Student: The target is the sulfurtransferase TusD homolog from Aliivibrio fischeri: MSLVYGLVVNGPAYGSQASRKAFQFAEAVLAQGHSIKKVFFYQEGVLNASSLILPANDEVDITKQWQELALRHDIELETCVAAALRRGVIGEEEASQHQLKQHNLAVGFQQAGLGGLATALLKFDRVVQF

The starting antibody Fv, with each chain numbered sequentially, is: VH: QVQLQESGPGLVKPSETLSLTCTVSGFSIIGSRWHWVRQAPGKGLEWLGVISGNGLPTYNTPFTSRLTISVDTSKNQFSLKLSSVTAADTAVYYCARFGQIEGDHWGQGTLVTVSS VL: EIVLTQSPDFQSVTPKEKVTITCRASQSVGLLLHWYQQKPDQSPKLLIKHASTLESGIPSRFSGSGSGTDFTLTINSLEAEDAATYYCQQRYYLPFTFGQGTKLEIK

Structure prediction before any mutation:
């Protein structure tokens, strides 16, 4: 009856509808009593995890929406570390390794590699990409 | 096997800060979201806030100016500080994990009395 | 904030009878409504998750139903050990909220 989902988000926070559609899908399946264990941000999707995004007054803060959704439903928010570094989304550990004094991975997101994702995907009932 | 245990002073003077710690065993704090709930004597349950294992908190609206929830991953603990307490803050305080699949885990609760 | 209103506030019930407790949400919470049992001096115990899913280890005399705004907890053939306070909780939106509670006593 209850299914376990994993979501993969490939599109950026803005300039594409991918992240918004993924979020709406997530809310719908959770409201029906399904579970989402993980949302994995890949390719341009890593931009959803930047703490330096400043939405216009009439725009939804999608990064905050993902953060709040994860708090409500115990969801892991992960970014592909390689994709994130290439696009300037840098966690504290990676900043230290590169001797940078700044980092911008939003709190609540974790960096992860593709190997861990592949293993996790084998355990989900459904995997949906956006 | 997952267990949560509250600890901290049971008596706090008015206007001071209530400080509690929840120790988590059998599960890594980083992998989940951690909640504080309280219950005044003879009253219902009141949700206070939540924090992710990597340190992102959100608080119930009435407490945003007085409540701080934090994590200490090295000790596998998360904590609550409630400043400027009054008698209205007298309650049993629970730490909890609300799992989607594996169900709930609650501490046993600790009574904190606010009195001179 | 989503307000949950339980009914009744209190009920005194003869053993082996059927008990129905309702929870009404001020807006739709889908199936994200949970039921707890709390005995004196104990932490709350989850009975029903996602409106109708019985938690592991909970006796089958407990059941839940409903979706959206109207939910029901049913106890078939009440036993003495079921004397407790029962709460509904929504996990649809932050802040999470609980109903005011329904106290059951056994006569």
């Amino acid at each position: 009856m209850s299914l376990v989902y994993g979501l993969v988000v490939n599109g950026p926070a803005y300039g594409s509808q991918a992240s918004r559609k993924a979020f709406q899908f997530a809310e719908a399946v959770l409201a029906q009593g399904h579970s989402i264990k993980k949302v994995f941000f890949y390719q341009e999707g890593v931009l959803n995890a930047s703490s330096l995004i400043l939405p216009a007054n009439d725009e939804v803060d999608i990064t905050k929406q993902w953060q709040e959704l994860a708090l409500r439903h115990d969801i892991e928010l992960e970014t592909c570390v390689a994709a994130a570094l290439r696009r300037g989304v840098i966690g504290e550990e990676e900043a230290s390794q590169h001797q940078l004094k700044q980092h911008n991975l939003a709190v609540g997101f974790q960096q992860a590699g593709l190997g861990g994702l592949a293993t996790a995907l084998l355990k989900f009932d459904r995997v949906v990409q956006f | 096997q997952v267990q949560l245990q509250e600890s901290g002073p049971g008596l706090v003077k008015p206007s001071e800060t209530l400080s509690l710690t929840c120790t988590v065993s059998g599960f890594s704090i980083i992998g989940s979201r951690w909640h504080w709930v309280r219950q005044a004597p003879g009253k219902g349950l009141e949700w206070l806030g939540v924090i992710s294992g990597n340190g992102l908190p959100t608080y119930n609206t009435p407490f945003t100016s007085r409540l701080t929830i934090s994590v200490d991953t090295s000790k596998n603990q998360f904590s609550l500080k409630l400043s400027s307490v009054t008698a209205a803050d007298t309650a049993v305080y629970y730490c909890a994990r609300f799992g989607q699949i594996e169900g709930d885990h609650w501490g046993q609760g600790t009574l904190v009395t606010v009195s001179s | 904030e989503i307000v949950l209103t339980q009914s009744p506030d209190f009920q005194s019930v003869t053993p082996k009878e059927k008990v129905t407790i309702t929870c009404r949400a001020s807006q739709s919470v889908g199936l994200l409504l949970h039921w707890y049992q709390q005995k004196p001096d104990q932490s709350p115990k989850l009975l029903i998750k996602h409106a109708s899913t019985l938690e592991s280890g909970i006796p089958s005399r407990f059941s839940g139903s409903g979706s959206g705004t109207d939910f029901t907890l049913t106890i078939n053939s009440l036993e003495a050990e079921d004397a407790a306070t029962y709460y509904c909780q929504q996990r649809y939106y932050l802040p999470f909220t609980f109903g005011q509670g329904t106290k059951l006593e056994i006569k």

All structures and binding changes here are computational predictions, not measurements.

Does heavy Gly53Tyr give better affinity than the starting design has?

Tutor: No, far poorer predicted affinity. Heavy Gly53, in CDR-H2, has no stable contact with the target, and with tyrosine there the antibody cannot be placed reliably, so contacts cannot explain the drop. The starting sequence remains the working design.

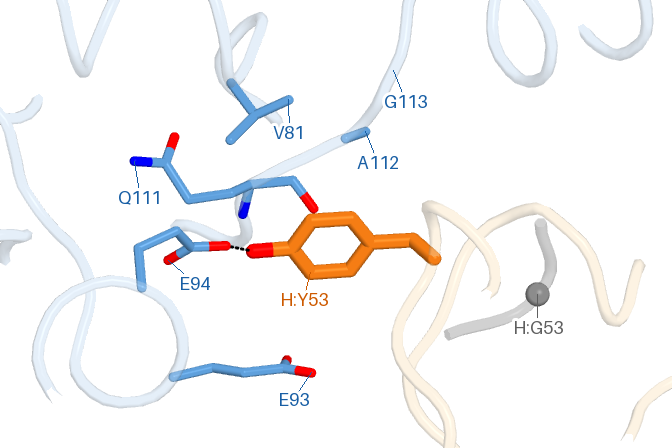
Heavy Gly53Tyr, with the old binder overlaid on the new pose, shows the old side chain in gray, the new in orange, and target Val81, Glu93, Glu94 and Gln111 in blue. Only one of the repeated predictions is pictured each time, with dashes for its possible hydrogen bonds; the description keeps to bonds found in a majority of the models.

Student: How do heavy Gly99Ser, light Leu31Ser and light Tyr92Gln together affect binding?

Tutor: Predicted binding is about unaltered. In CDR-L1, light Leu31 rests against target Gln32 and shares a backbone hydrogen bond with target Ala31; serine still bonds to Ala31 but gives up the packing. Light 92, in CDR-L3, keeps its backbone bond to target Arg72, and heavy 99, in CDR-H3, only grazes target Asp74 either way. None of the three is kept.

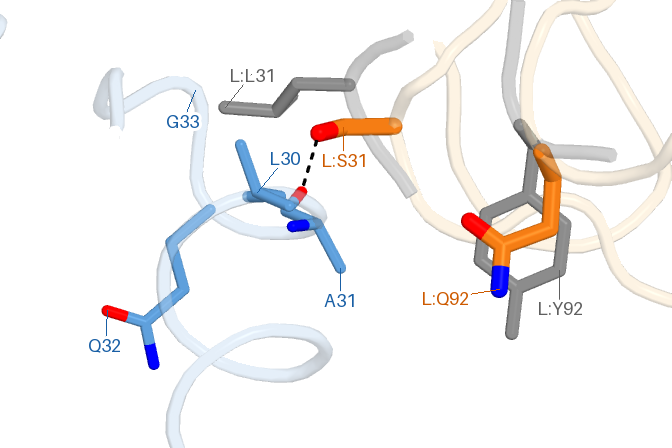
Light Leu31Ser and Tyr92Gln are shown with target Leu30, Ala31, Gln32 and Gly33.

Student: Does heavy Gln100Asn make a better binder?

Tutor: Yes, it is predicted to. In CDR-H3, glutamine simply lies against target Ser35 and His73. Asparagine keeps those contacts, touches target Asp74, and hydrogen-bonds to target Ser35 and the backbones of Ile36 and His73. Being one methylene shorter probably lines its amide up with these partners. It enters the working design.

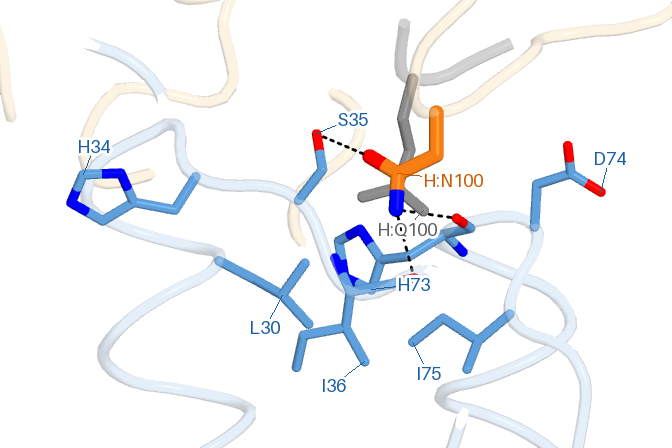
Heavy Gln100Asn is shown with target Ser35, Ile36, His73 and Asp74.

Student: Does light Gly30Val improve on the working design's affinity?

Tutor: No, modelled affinity is poorer. Valine turns a glancing CDR-L1 contact with target Ala31 into real packing, but light His50 loses its hydrogen bond to the backbone of target Gly33. The branched side chain may nudge the neighbouring loops out of position. Glycine stays.

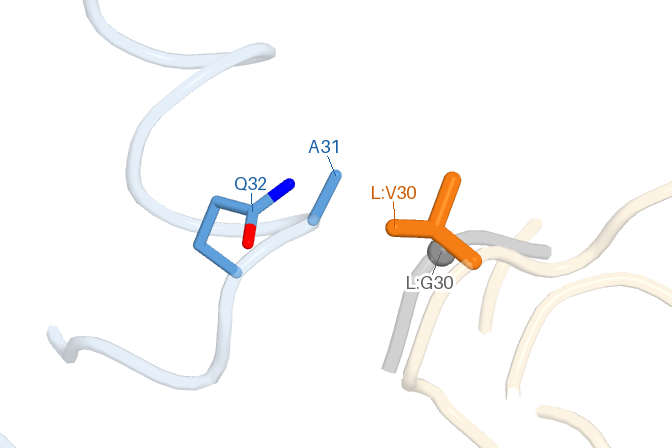
Light Gly30Val appears beside target Ala31 and Gln32.

Student: What is the effect of heavy Arg33Thr with heavy Asn100Thr?

Tutor: Unfavourable: predicted binding suffers. In CDR-H1, heavy Thr33 still touches target Leu71 and hydrogen-bonds to Asp74, but lacks arginine's salt bridge to Asp74 and its bonds to the target backbone. Heavy Thr100 retains only a bond to target Ser35 from asparagine's network. Either loss could matter, and the pair is dropped.

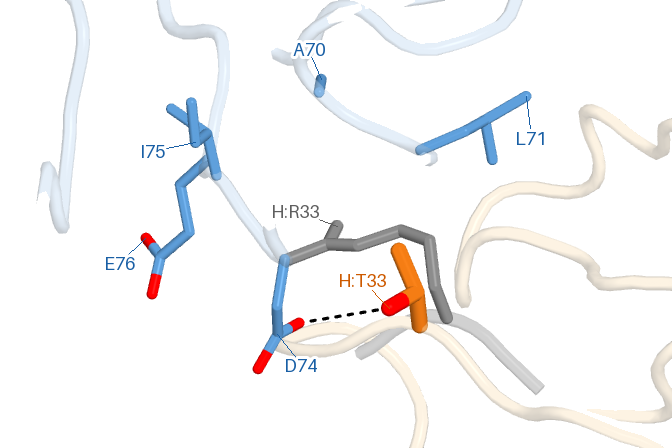
Heavy Arg33Thr is shown with target Leu71, Asp74 and Ile75.

Student: Is the binder any better with light Tyr92Gln alone?

Tutor: No, it is computed to be much the same. This position bonds to target Arg72 through its backbone, which either residue can supply. Elsewhere, heavy Glu102 gains a salt bridge to target Lys37 while heavy Asn100 loses some hydrogen bonding. The working design is unchanged.

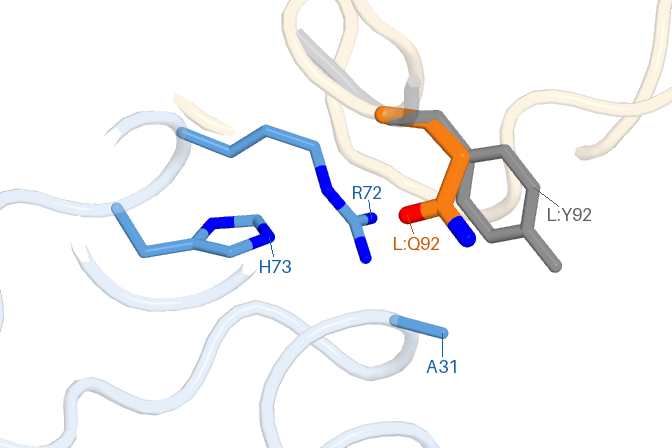
Light Tyr92Gln appears with target Ala31, Arg72 and His73.

Student: Does heavy Asn54Glu raise affinity?

Tutor: No, predicted affinity falls. Heavy Asn54, in CDR-H2, hydrogen-bonds to the backbone of target Gly108 and Phe109. Glutamate lies along the same loop but bonds to target Gln110 instead, and the salt bridge from heavy Arg33 to target Asp74 disappears. The loop may prefer a hydrogen-bond donor, which a carboxylate is not. Asparagine stays.

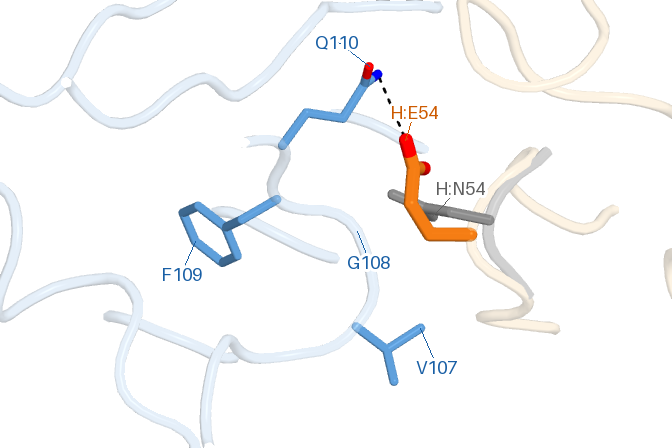
Heavy Asn54Glu is shown with target Val107, Gly108, Phe109 and Gln110.

Student: How would you characterise heavy Asn100Ser with light Gly30Ala and light Tyr92Arg?

Tutor: Favourable: modelled binding improves. Light Ala30 settles against target Ala31, light Arg92 preserves the backbone bond to target Arg72, and heavy Ile101 regains contact with target Ser35. Yet heavy Ser100 gives up asparagine's network and only brushes target Ser35 and His73, so the contacts explain the gain poorly. Alanine may fit where valine is too bulky, but no substitution can take sole credit. All three are carried forward.

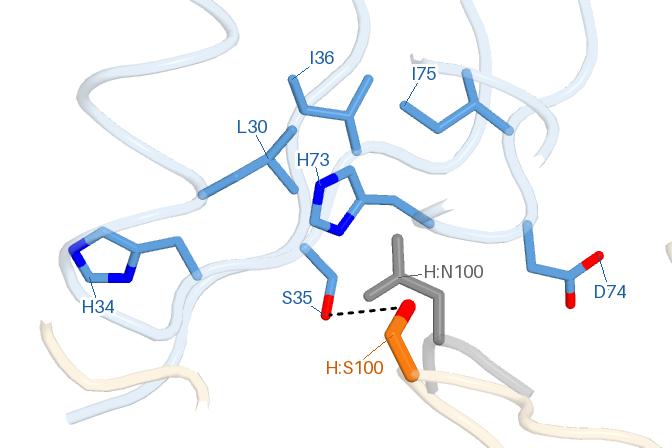
Heavy Asn100Ser appears with target Ser35, Ile36, His73 and Asp74.

Student: Does heavy Ser32Arg make it a better binder?

Tutor: No, the prediction is about the same. This CDR-H1 serine hydrogen-bonds to target Asp74, whereas arginine loses that bond and sits near the like charge of target Lys37. New contacts between heavy Arg33 and target Ala70 may compensate. Serine is retained.

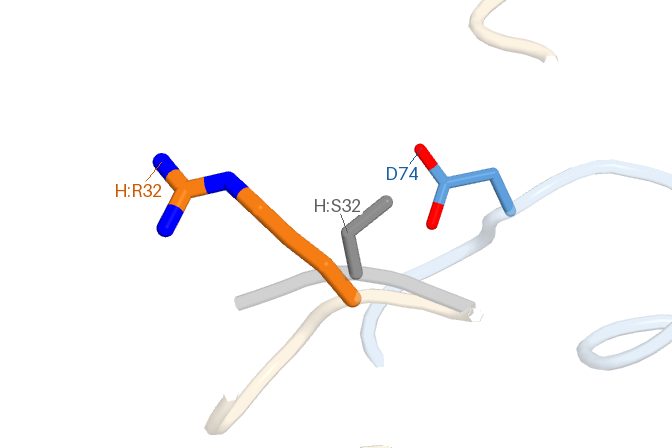
Heavy Ser32Arg is shown beside target Asp74.

Student: Do heavy Ile51Leu and heavy Ser52Leu give better affinity?

Tutor: No, poorer affinity is expected. Both original CDR-H2 residues only skim the target. Heavy Leu51 has no lasting contact, while heavy Leu52 presses on target Gly108, which heavy Asn54 no longer packs against. Heavy Ser32 and the backbone of heavy Arg33 also lose hydrogen bonds to target Asp74. Added bulk may displace these neighbours, and neither substitution is kept.

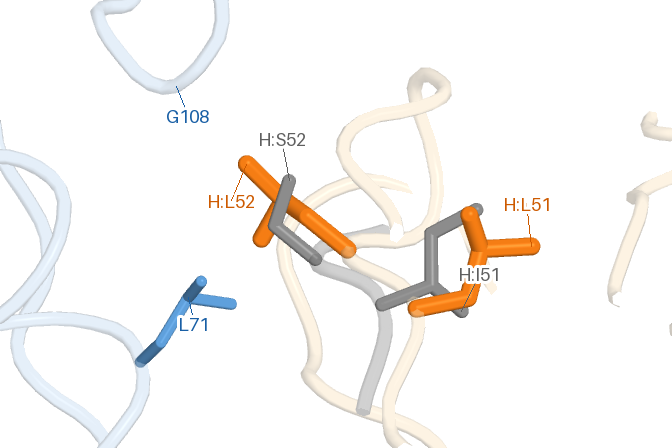
Heavy Ile51Leu and Ser52Leu appear with target Leu71 and Gly108.

Student: What do heavy Ser100Tyr and light Arg92His do to binding?

Tutor: Predicted binding suffers. The antibody adopts a different pose, with heavy Tyr100 against target Val4, Lys37 and Phe124. Light His92 touches target Ser35, and its backbone bonds to target His73 in place of Arg72. Perhaps the large ring cannot fit where serine sits, though the two effects are not separated. The working design stands.

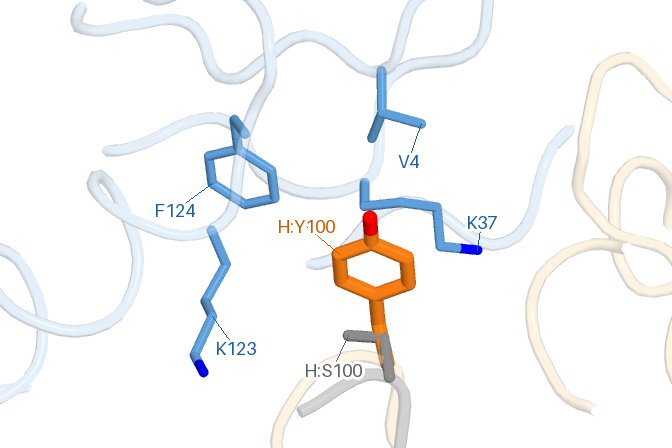
Heavy Ser100Tyr is shown with target Val4, Lys37, Lys123 and Phe124, the old binder overlaid on the new pose.

Student: Do heavy Ser32Leu, heavy Arg97Ile and light Leu94Tyr make a better binder?

Tutor: No, a far worse one by prediction. In the working design, heavy Ser32 hydrogen-bonds to target Asp74, heavy Arg97 in CDR-H3 forms a salt bridge with it, and light Leu94 in CDR-L3 leans on target Arg72. The variant has no trustworthy pose to inspect. Replacing a carboxylate's polar partners with hydrocarbon is plausibly costly, but the larger tyrosine could contribute too. All are discarded.

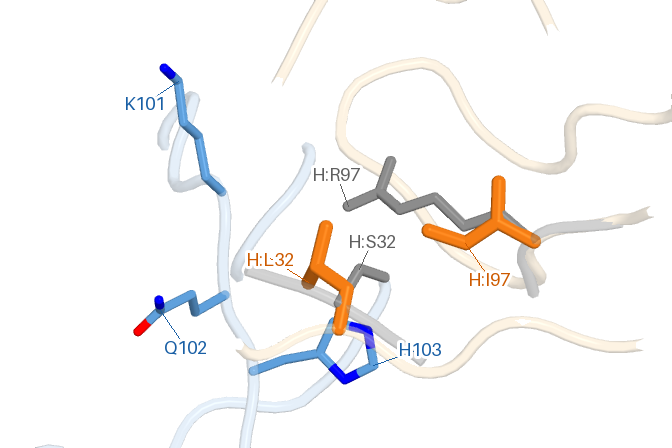
Heavy Ser32Leu and Arg97Ile appear with target Lys101, Gln102 and His103, the old binder overlaid on the new pose.

Student: Is affinity better with light Phe96Gln?

Tutor: No, computed affinity is far poorer. Light Phe96, in CDR-L3, lies against target Arg72, and with glutamine no dependable pose emerges. Aromatic rings suit arginine's flat, charged end, and this one may also support the pairing of the heavy and light chains. Phenylalanine stays.

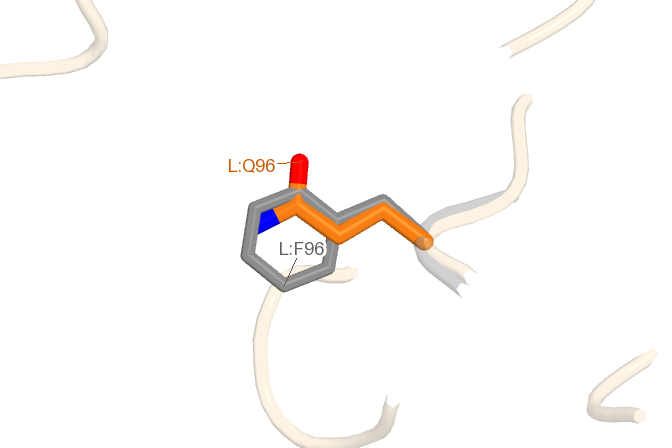
Light Phe96Gln is shown with the old binder overlaid on the new pose and no target residue near enough to draw.

Student: How does heavy Ile101Gln affect binding?

Tutor: The predicted effect is neutral. This CDR-H3 isoleucine touches target Val4, Ser35 and Lys37. Glutamine keeps the first two and adds a hydrogen bond to Ser35, while light His50 loses its bond to target Gly33. It looks like an even trade, and isoleucine remains.

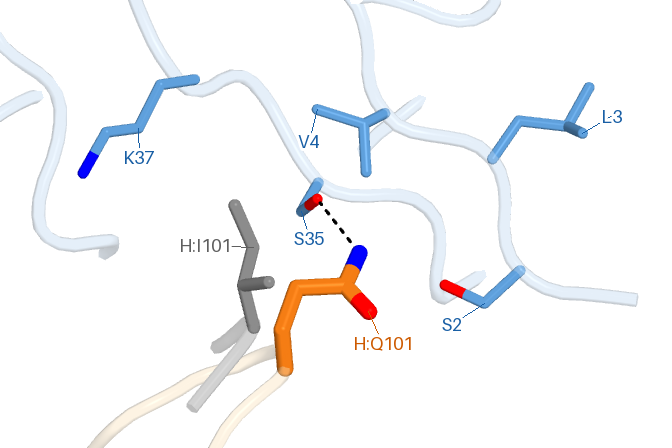
Heavy Ile101Gln appears with target Val4, Ser35 and Lys37.

Student: Does heavy Arg33Thr with heavy Thr58Tyr improve the binder?

Tutor: Yes, slightly, in the prediction. Heavy Thr33 keeps the packing against target Leu71 and its own backbone bond to Asp74, with a side-chain hydrogen bond replacing the salt bridge. Heavy Ser32 loses its bond to that aspartate, and heavy 58, in CDR-H2, hardly reaches target Leu71 before or after. These contacts do not account for the gain, but they suggest arginine is dispensable here. Both substitutions join the working design.

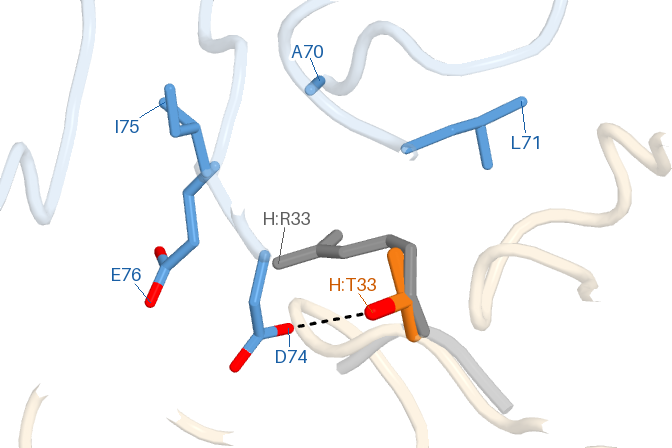
Heavy Arg33Thr is shown with target Ala70, Leu71, Asp74 and Ile75.

Student: Does heavy Asn54Ser give better affinity?

Tutor: No, about equal modelled affinity. Serine preserves the hydrogen bond to the backbone of target Gly108 and also touches Gln110, although some light-chain contacts with target Leu30 and Ala31 go. That fits the idea that a small, neutral donor suits this loop. Asparagine is retained.

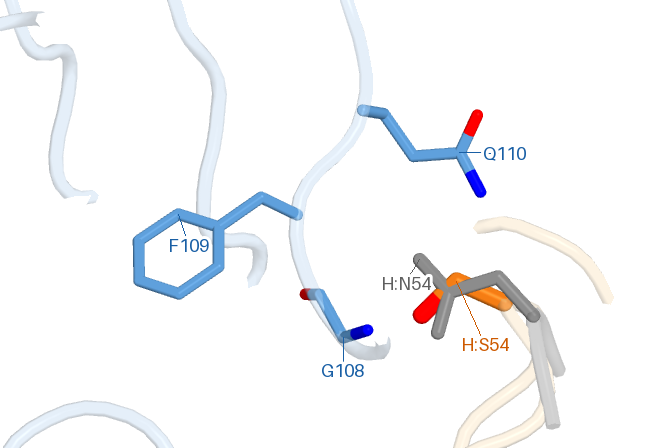
Heavy Asn54Ser appears beside target Gly108, Phe109 and Gln110.

Student: What is the effect of pairing heavy Asn54Ser with light Tyr93Glu?

Tutor: Neutral: predicted binding is essentially unaltered. Serine again bonds to target Gly108. Light 93, in CDR-L3, only grazes target Arg72 with either side chain, so the opposite charge yields no salt bridge. Neither substitution is adopted.

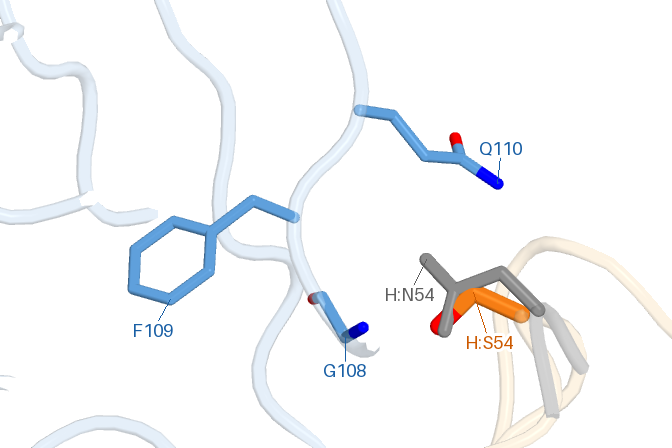
Heavy Asn54Ser in this paired design is shown with target Gly108, Phe109 and Gln110.

Student: Do heavy Ser100Pro and heavy Ile101Glu make a better binder?

Tutor: No, it is expected to bind about as well. Heavy Ser100, which by now hydrogen-bonds to target Ser35, gives way to a proline that just rests there. Heavy Glu101 supplies a bond to Ser35 and a salt bridge to target Lys37, but loses isoleucine's contact with target Val4. The changes seem to cancel, and the working design stands.

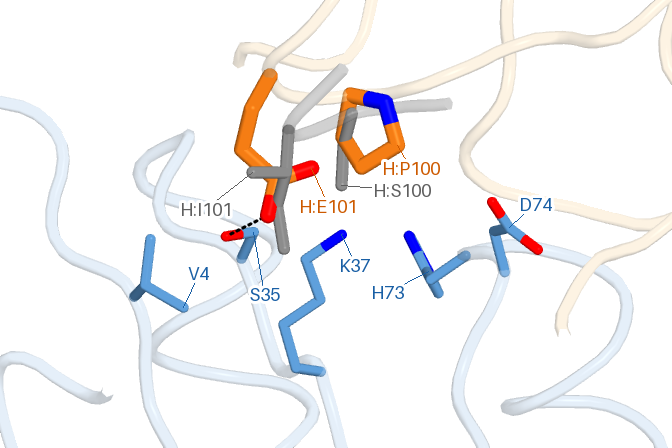
Heavy Ser100Pro and Ile101Glu appear with target Val4, Ser35, Lys37, His73 and Asp74.

Student: Does heavy Gly53Tyr give better affinity than the present working design has?

Tutor: Yes, slightly better predicted affinity, and it is kept. Where glycine has no lasting contact, tyrosine just brushes target Gln110, while heavy Glu102 loses a salt bridge to target Lys37, so the contacts offer little explanation. The same substitution fares far worse in the starting sequence, which suggests that the intervening changes let the ring be accommodated.

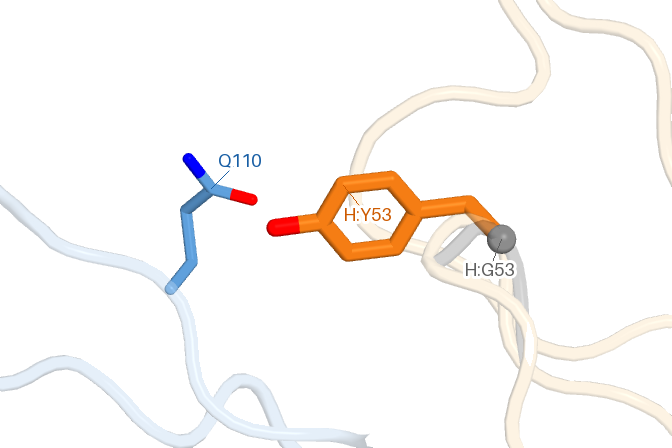
Heavy Gly53Tyr is shown beside target Gln110.

Student: Which design ranks best overall?

Tutor: The one carrying heavy Arg33Thr, Gly53Tyr, Thr58Tyr and Gln100Ser with light Gly30Ala and Tyr92Arg. It has a confidently modelled interface and is predicted to bind far better than the start.

Its sequence is: VH: QVQLQESGPGLVKPSETLSLTCTVSGFSIIGSTWHWVRQAPGKGLEWLGVISYNGLPYYNTPFTSRLTISVDTSKNQFSLKLSSVTAADTAVYYCARFGSIEGDHWGQGTLVTVSS VL: EIVLTQSPDFQSVTPKEKVTITCRASQSVALLLHWYQQKPDQSPKLLIKHASTLESGIPSRFSGSGSGTDFTLTINSLEAEDAATYYCQQRRYLPFTFGQGTKLEIK

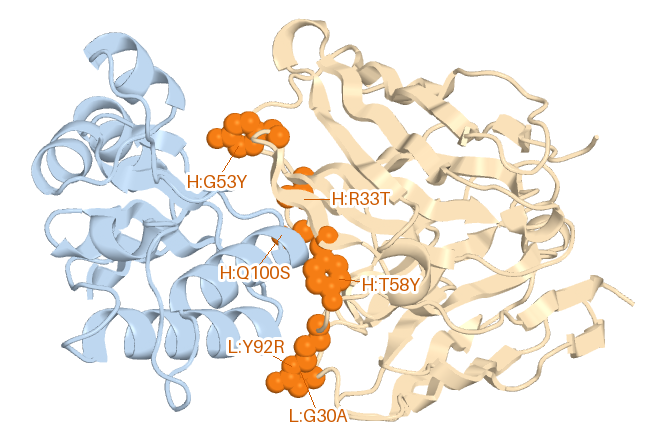
The whole final complex shows the target in pale blue, the binder in pale orange, and side chains that differ from the start as orange spheres.

Student: What does this target want from a binder?

Tutor: The predictions favour a firm hold on target Leu71, Arg72 and Asp74. Leu71 takes packing from heavy Thr33, Val50 and Leu56. Arg72 takes light Leu94, a backbone bond from light 92 and the aromatic light Phe96, whose change to glutamine is very costly by itself. Asp74 takes polar partners: a salt bridge from heavy Arg97 and hydrogen bonds from heavy 33.

Around that core, they favour asparagine or serine at heavy 54 for the backbone of target Gly108, and a compact residue at heavy 100 near target Ser35, though size alone does not ensure a gain. Target Leu30 to Gly33 is met by a small light Ala30 together with light Leu31, Leu32 and His50. Heavy 101 and light 93 tolerate polar replacements, while tyrosine at heavy 53 depends on the rest of the sequence.

The predictions argue against valine at light 30 and glutamate at heavy 54. On the evidence of combined substitutions only, they also disfavour bulk at heavy 52 or 100 and hydrophobic replacements for the polar partners of target Asp74.